# Residue replacements in a minibinder against a Persicimonas caeni four helix bundle protein

The target is a four helix bundle protein from Persicimonas caeni, possibly one domain of the full protein.

Target sequence: MRYKRKYTRPHENWVIWKLAMTLCGLTYRITKQIPRDEMWGLQSQMRRAAVSIPSYIAEGAAKGTSRQLRKFLYDSRASLSELETQLKICDDIGFIHAKDIDSAYRVIDNLSPALQAFITSVEGQIKT

Starting minibinder sequence: SLRAAAEKLYRKFEENPEKVARLLVAAAKGDPKALQELSNIVNPDGDNYDLTLVLAEVIGDVKDKGATTPEEVLKIIEEVIKRQ

Modelled complex:
């Protein structure tokens, strides 16, 4: 029986956070295919970028102002761009099977525009 | 599991095929509000990452095949179930 949390944070209902968590888990699974001599290189870098995406969303949500939320959403978008590039590198080199690269891109294709739309909405809240 | 997640999406589709198909088609066209509403319907607790992955796969297939009707969307969902 797992521990059941008494409350969930508001950002846990956001589809951008759910997609980012899914992408993070997928990244850990598929990067197992990366050669062992990249364990402390490309594999580690990809996993760090993947963890940062939902972590920045959560951190921004906790800060309490739209300006602070926007700042962390920008950081999340930057980490997503980094991971997308690293997936392209893995695809080009052949470190990760093509079907697994495709699965990651399908999640990113939903996350990237949703994250941008969320940023745009937050920017609207900042303007007077 | 991915198969269990795909079957859960199928059951949610059966509850209201026209609404779920419309949301999937809109999400495939990049509508972020449709994507959020789909997530609320199929993964309301936010803790089923397999379901989020399956949702992303179905949306991608809807986009790639140009599906627009509940019947076309159902076929896509059934194909996703079979390949799990």
């Amino acid at each position: 029986m797992r521990y059941k949390r008494k409350y969930t944070r508001p950002h846990e209902n956001w589809v951008i956070w759910k997609l980012a968590m899914t992408l993070c888990g997928l990244t850990y699974r598929i990067t197992k295919q990366i050669p062992r001599d990249e364990m402390w290189g490309l594999q580690s870098q990809m996993r760090r970028a993947a963890v940062s995406i939902p972590s920045y969303i959560a951190e921004g949500a906790a800060k309490g102002t739209s300006r602070q939320l926007r700042k962390f959403l920008y950081d999340s978008r930057a980490s997503l761009s980094e991971l997308e590039t690293q997936l392209k590198i893995c695809d080009d080199i052949g470190f990760i099977h093509a079907k697994d690269i495709d699965s990651a891109y399908r999640v990113i294709d939903n996350l990237s525009p949703a994250l941008q739309a969320f940023i745009t909405s937050v920017e609207g809240q900042i303007k007077t | 599991s991915l198969r269990a997640a795909a079957e859960k999406l199928y059951r949610k589709f059966e509850e209201n095929p026209e609404k779920v198909a419309r949301l999937l088609v809109a999400a495939a066209k990049g509508d972020p509000k449709a994507l959020q509403e789909l997530s609320n319907i199929v993964n309301p607790d936010g803790d089923n990452y397999d379901l989020t992955l399956v949702l992303a796969e179905v949306i991608g297939d809807v986009k790639d095949k140009g599906a627009t009707t509940p019947e076309e969307v159902l076929k896509i969902i059934e194909e996703v179930i079979k390949r799990q």

Every structure and binding outcome described here is a computational prediction, not a measurement.

1. A56L, in helix 4 of the binder, leaves predicted affinity essentially unchanged. The alanine contacts the target's V107, and the leucine also reaches its L19, R106 and N110. Elsewhere, binder Y49 and L53 gain contact with target T22, but binder T52 loses target L19, binder I59 loses target N110, and the backbone of binder E57 loses its hydrogen bond to target R106. Gains and losses may cancel, and the starting design remains the running best.

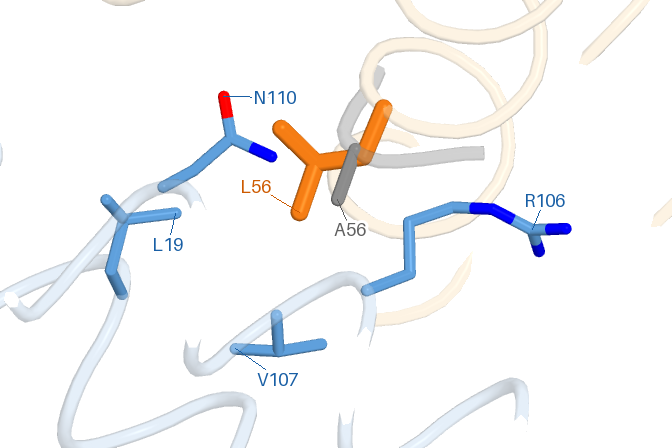
A56L, with the old side chain in gray, the new one in orange, and target residues L19, R106, V107 and N110 in blue. Throughout, dashed lines are the polar contacts of just the one model drawn; the discussion ignores those that don't recur across predictions.

2. With L35Q, in binder helix 3, predicted affinity is far lower. The leucine lies against the target's V15 and N110, whereas the glutamine variant cannot be placed on the target with confidence. A likely reason is that a polar amide is a poor substitute for a hydrocarbon side chain beside a valine. Leucine is retained.

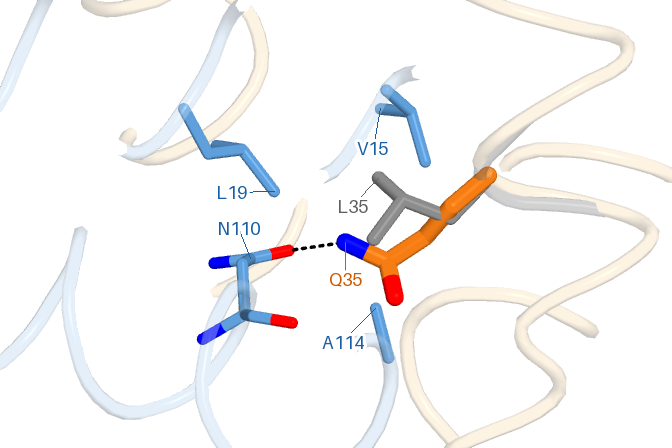
L35Q, shown with target residues V15, L19, N110 and A114.

3. L35F gives lower predicted affinity. The phenylalanine keeps the leucine's contacts with target V15 and N110 and adds L19. However, binder P32 loses target A117, and binder S39 loses both its contact with target V15 and its hydrogen bond to target K18. The ring is suitably nonpolar, but its bulk probably disturbs the seating of helix 3, and the replacement is dropped.

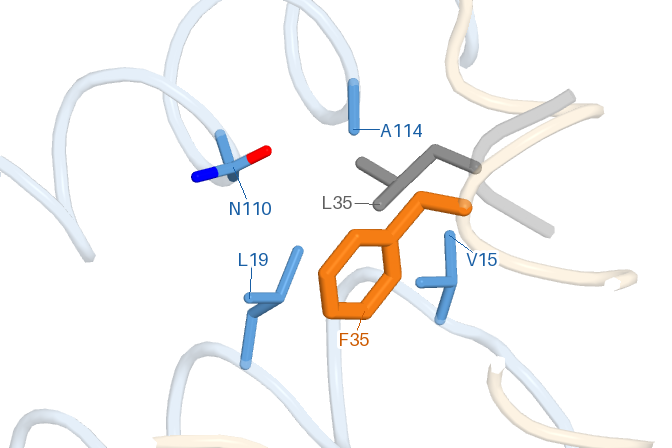
L35F beside the target's V15, L19, N110 and A114.

4. Predicted affinity is much lower for I59R, in binder helix 4. The isoleucine rests against target N110, and the arginine variant yields no reliable model of the complex. A long, charged side chain may be hard to accommodate in place of this compact nonpolar one, though there are no new contacts from which to judge. The running best is unchanged.

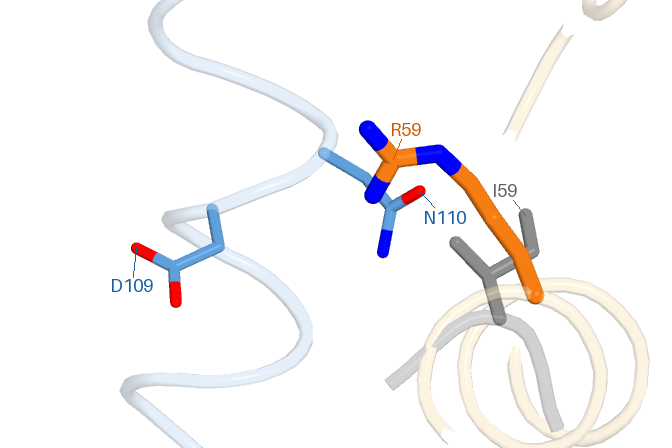
I59R, with target residues D109 and N110.

5. P32V, in binder helix 3, results in higher predicted affinity. The proline contacts target A117, while the valine contacts both A114 and A117. Alanines present a low, nonpolar surface, and the branched valine plausibly covers it more fully than the proline ring does. This variant becomes the running best.

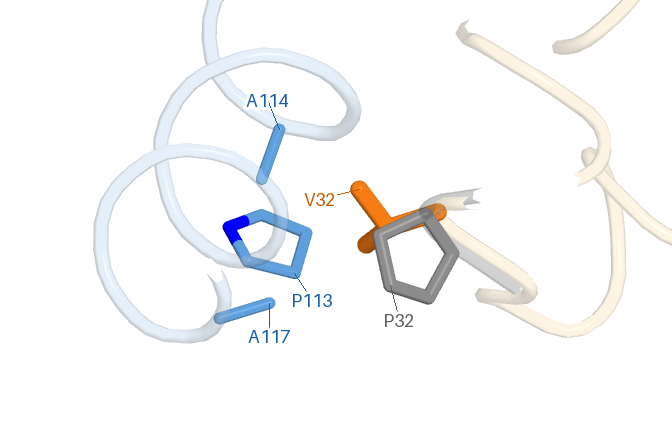
P32V next to the target's P113, A114 and A117.

6. For L53K, in binder helix 4, predicted affinity is far lower. The leucine only grazes the target's T22, L26, R29 and V107. The lysine forms a hydrogen bond to target S103 but brings its positive charge close to target R29. Repulsion, together with the cost of placing a charge in partly nonpolar surroundings, probably outweighs the new bond. Leucine stays.

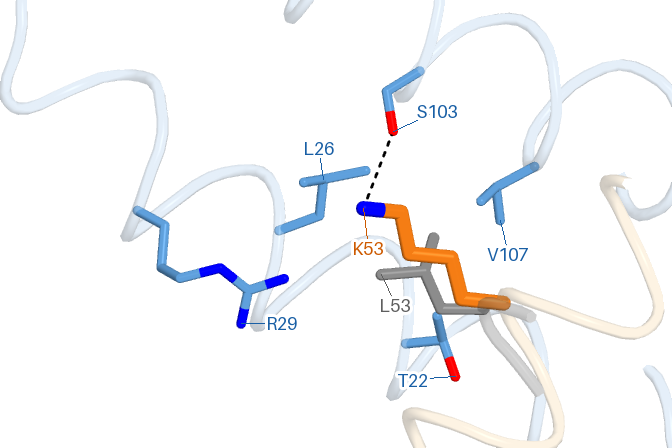
L53K among target residues T22, L26, R29, S103 and V107.

7. A56G leads to much lower predicted affinity. Glycine lacks the methyl group that meets target V107, and the variant has no dependable bound arrangement. Since leucine is tolerated here, the position seems to need at least some nonpolar side chain, and the flexibility of glycine may also weaken binder helix 4. The replacement is not kept.

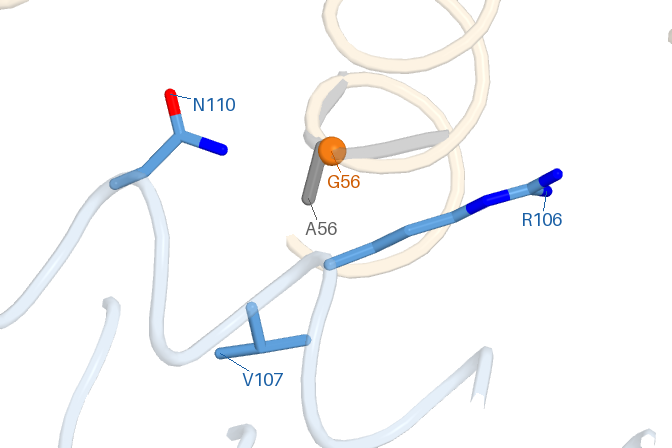
A56G, with the variant laid onto the earlier design's pose and target residues R106, V107 and N110 drawn.

8. With S39N, in binder helix 3, predicted affinity is again far lower. The serine sits against target V15 and accepts or shares a hydrogen bond with target K18, but the asparagine variant finds no convincing position on the target. Asparagine can also form hydrogen bonds, so its larger size or different geometry is the more likely difficulty. Serine is retained.

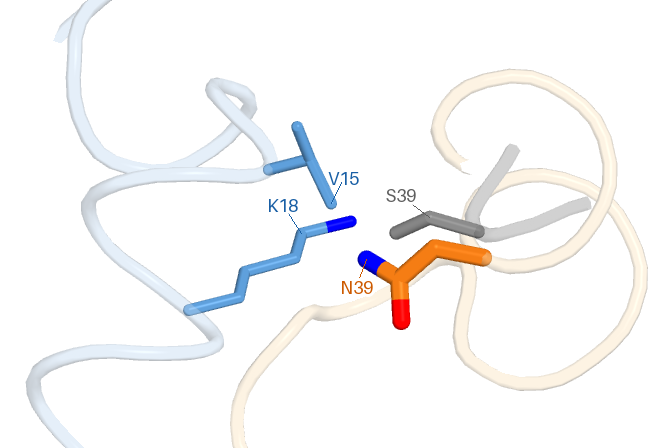
S39N, shown with the target's V15 and K18.

9. V32N has lower predicted affinity than the running best. The asparagine touches the same target residues as the valine, A114 and A117, so the contacts alone do not account for the difference. Presumably the methyl groups of these alanines offer the amide nothing in return for the water it gives up. Valine stays at position 32.

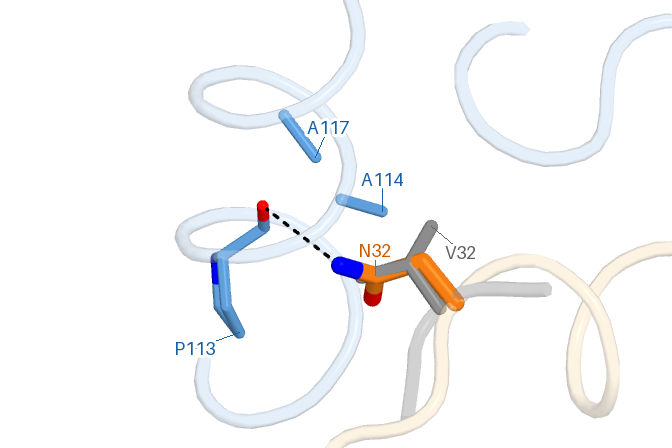
V32N beside target residues P113, A114 and A117.

10. Y49S, in binder helix 4, makes little difference to predicted affinity. The tyrosine lies against target M21, while the serine instead touches target T22 and forms a hydrogen bond with it. The new polar interaction may make up for the missing ring, or this position may simply contribute little. The running best keeps its tyrosine.

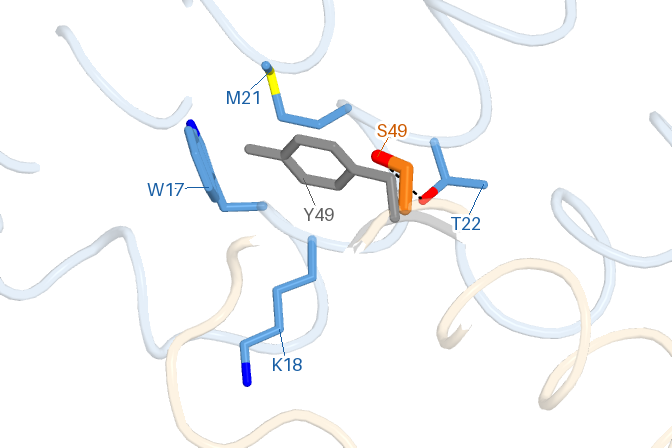
Y49S, with the target's W17, K18, M21 and T22.

11. Predicted affinity is far higher with D47F, in the binder loop preceding helix 4. The aspartate has no lasting contact with the target, whereas the phenylalanine settles against its W17, K18, M21 and T22. Binder Y49 leaves target M21 for G25 and R29, and binder T52 gains target K18. Tryptophan, methionine and the hydrocarbon stretch of lysine are good partners for an aromatic ring, so covering this patch is the probable source of the gain. The variant, carrying P32V+D47F, becomes the running best.

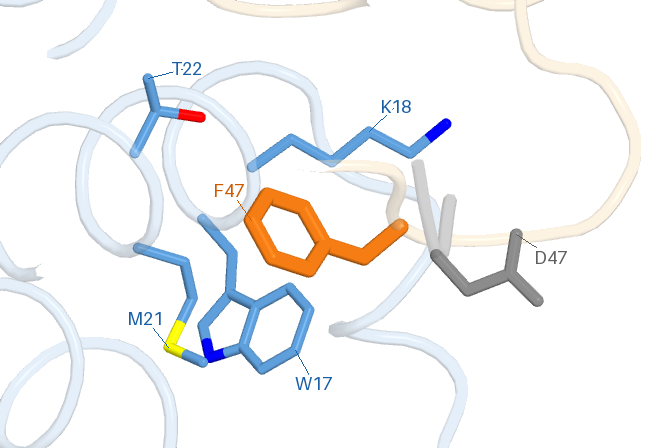
D47F and target residues W17, K18, M21 and T22.

12. T52V+A56L, both in binder helix 4, gives higher predicted affinity. T52 contacts the target's K18, L19 and T22, while V52 keeps only T22. L56 retains the alanine's contact with target V107 and adds L19 and N110, and the salt bridge between binder D61 and target R106 is lost. The pair may form a better nonpolar surface, with leucine taking over the contact with L19. A56L alone is neutral in an earlier design and T52V is not tested alone, so neither can be given the credit. Both are carried forward in the running best.

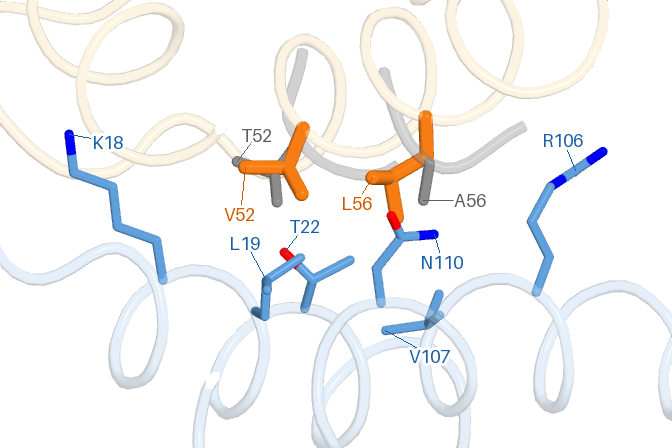
T52V+A56L, shown with the target's K18, L19, T22, R106, V107 and N110.

13. L35K results in much lower predicted affinity. In the running best, the leucine rests against target V15. The lysine gives up that contact and forms a hydrogen bond to target N110. As with glutamine, a polar group appears unable to replace the nonpolar cover over V15, even when it finds a partner. The replacement is dropped.

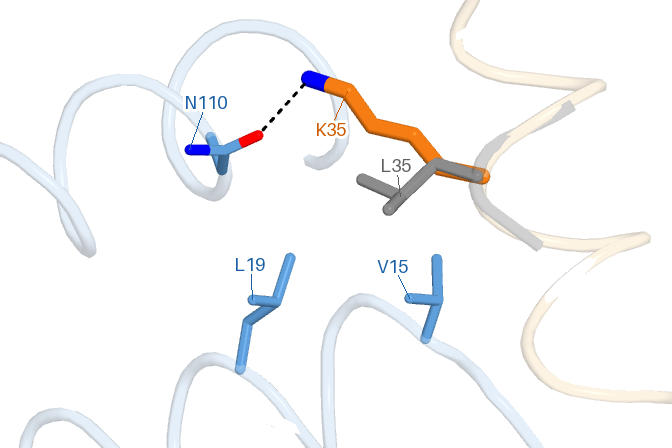
L35K with target residues V15, L19 and N110.

14. With E57R, in binder helix 4, predicted affinity stays about the same. The glutamate makes only marginal contact with target R106, and the arginine places a like charge near it. Tolerance of this charge reversal suggests that the side chain matters little, perhaps because it can move into the solvent. Glutamate is retained.

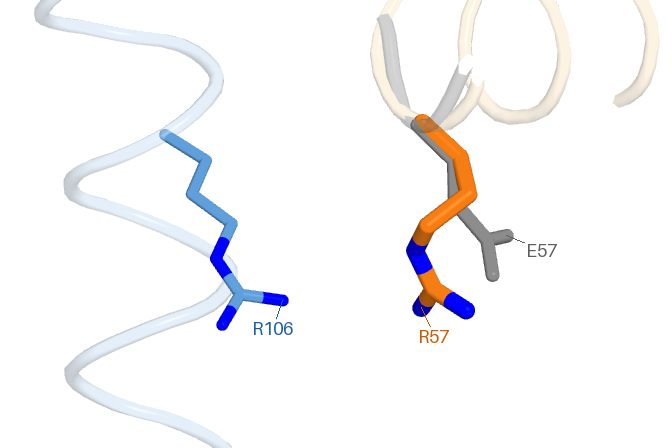
E57R near the target's R106.

15. For F47A+E57Y, predicted affinity is far lower. The alanine in the binder loop keeps none of the phenylalanine's contacts with target W17, K18, M21 and T22. The tyrosine lies against target R106, which the glutamate only brushes. The backbone of binder S39 gains a hydrogen bond to target K18, and binder D50 gains a salt bridge to target R29. Loss of the ring at position 47 is the likeliest cause, given the effect of D47F, but this variant does not separate the two replacements. Neither is kept.

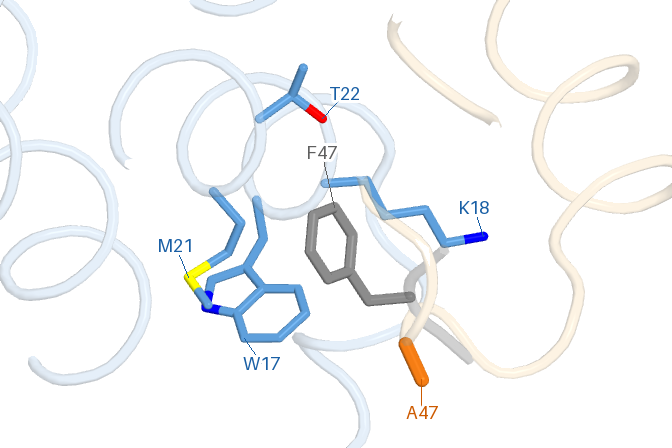
The F47A replacement, with target residues W17, K18, M21 and T22.

16. F47M gives lower predicted affinity. The methionine preserves the contacts with target K18, M21 and T22 but not the one with W17. A flexible nonpolar chain seems to do only part of the job of a broad, rigid ring that reaches the tryptophan. Phenylalanine stays in the running best.

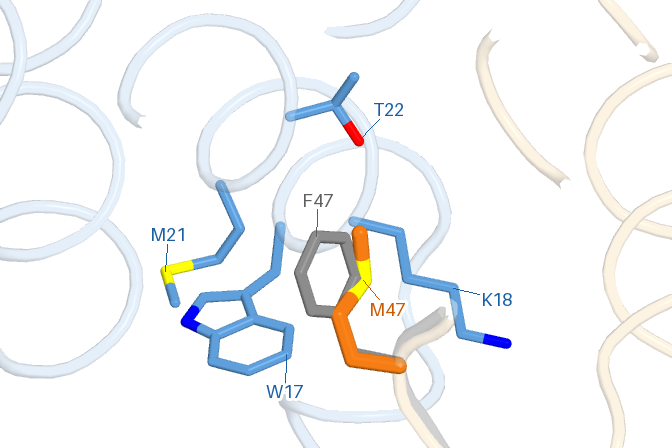
F47M beside the target's W17, K18, M21 and T22.

17. Predicted affinity hardly changes with Y49R. The tyrosine now contacts target T22 and G25 and forms a hydrogen bond to target R29. The arginine keeps only the contact with T22 and brings its positive charge near R29. Together with Y49S, this suggests a permissive position whose particular contacts add little. The running best is unchanged.

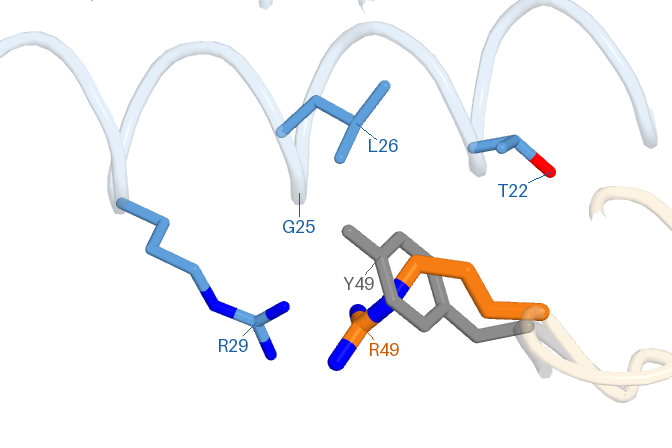
Y49R, shown with target residues T22, G25, L26 and R29.

18. L35G has lower predicted affinity. The leucine sits firmly against target V15, which the glycine scarcely reaches. The loss probably reflects missing nonpolar contact, and perhaps a less stable binder helix 3. Taken with the other replacements here, it points to a need for a hydrophobic side chain of about leucine's size, and leucine is kept.

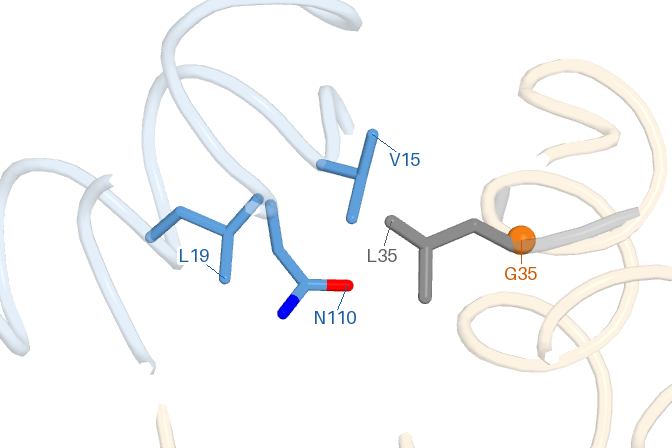
L35G with the target's V15, L19 and N110.

19. L53V leaves predicted affinity at about the same level. The leucine contacts target T22, and the shorter valine only skims it. That contact appears dispensable, which suggests that the penalty for lysine here comes from its charge more than from the removal of leucine. The replacement is not carried forward.

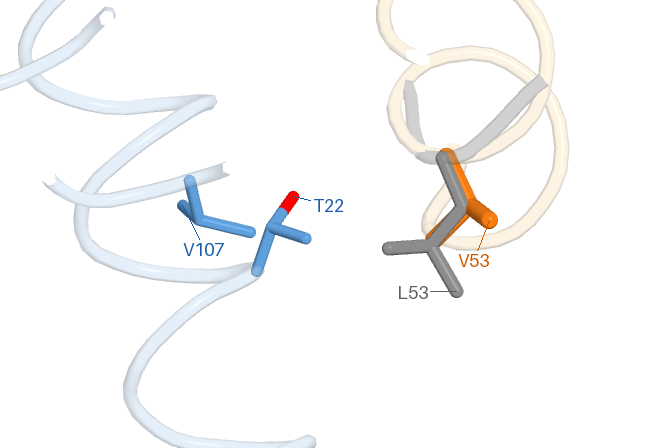
L53V near target residues T22 and V107.

The best design overall is the variant from paragraph 12, which carries P32V+D47F+T52V+A56L. Its predicted affinity is far higher than that of the starting design, and its interface is modelled with confidence.

Final minibinder sequence: SLRAAAEKLYRKFEENPEKVARLLVAAAKGDVKALQELSNIVNPDGFNYDLVLVLLEVIGDVKDKGATTPEEVLKIIEEVIKRQ

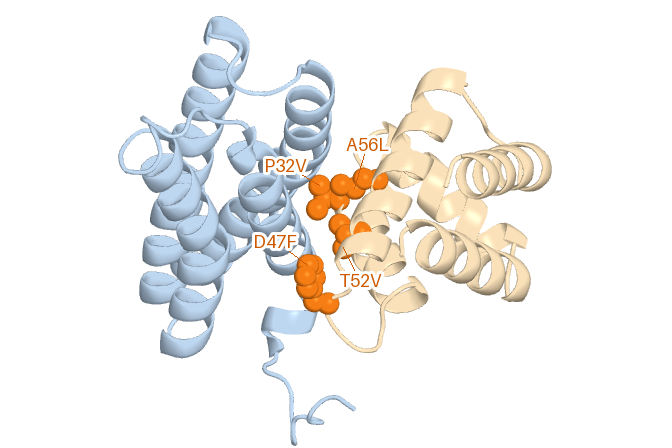
The whole final complex, with the target in pale blue, the binder in pale orange, and the side chains that differ from the start as orange spheres.

Against this target, the predictions favor well-fitted nonpolar contacts from binder helix 3, helix 4 and the loop between them. The largest predicted gain comes from an aromatic ring at binder position 47, covering target W17, K18, M21 and T22, where methionine is only a partial substitute. In helix 3, they favor valine at position 32 against target A114 and A117, and leucine at position 35 against target V15. In helix 4, they favor V52 and L56 as a pair, with the valine on target T22 and the leucine against target L19, V107 and N110.

Polar contacts accompany these. Binder S39 forms a hydrogen bond to target K18, and the small serine is favored over asparagine. Binder Q36 bonds to the backbone of target N13 and V15, and binder N43 makes a backbone hydrogen bond with target K18, although neither position is varied. Binder positions 49 and 57 tolerate the single replacements tried, and position 53 accepts either leucine or valine.

The predictions disfavor polar or charged side chains at binder position 35, asparagine at 32, lysine at 53 and arginine at 59. They also disfavor glycine at 35 or 56 and the bulk of phenylalanine at 35. A new hydrogen bond is not expected to compensate for a charge placed where a nonpolar side chain fits.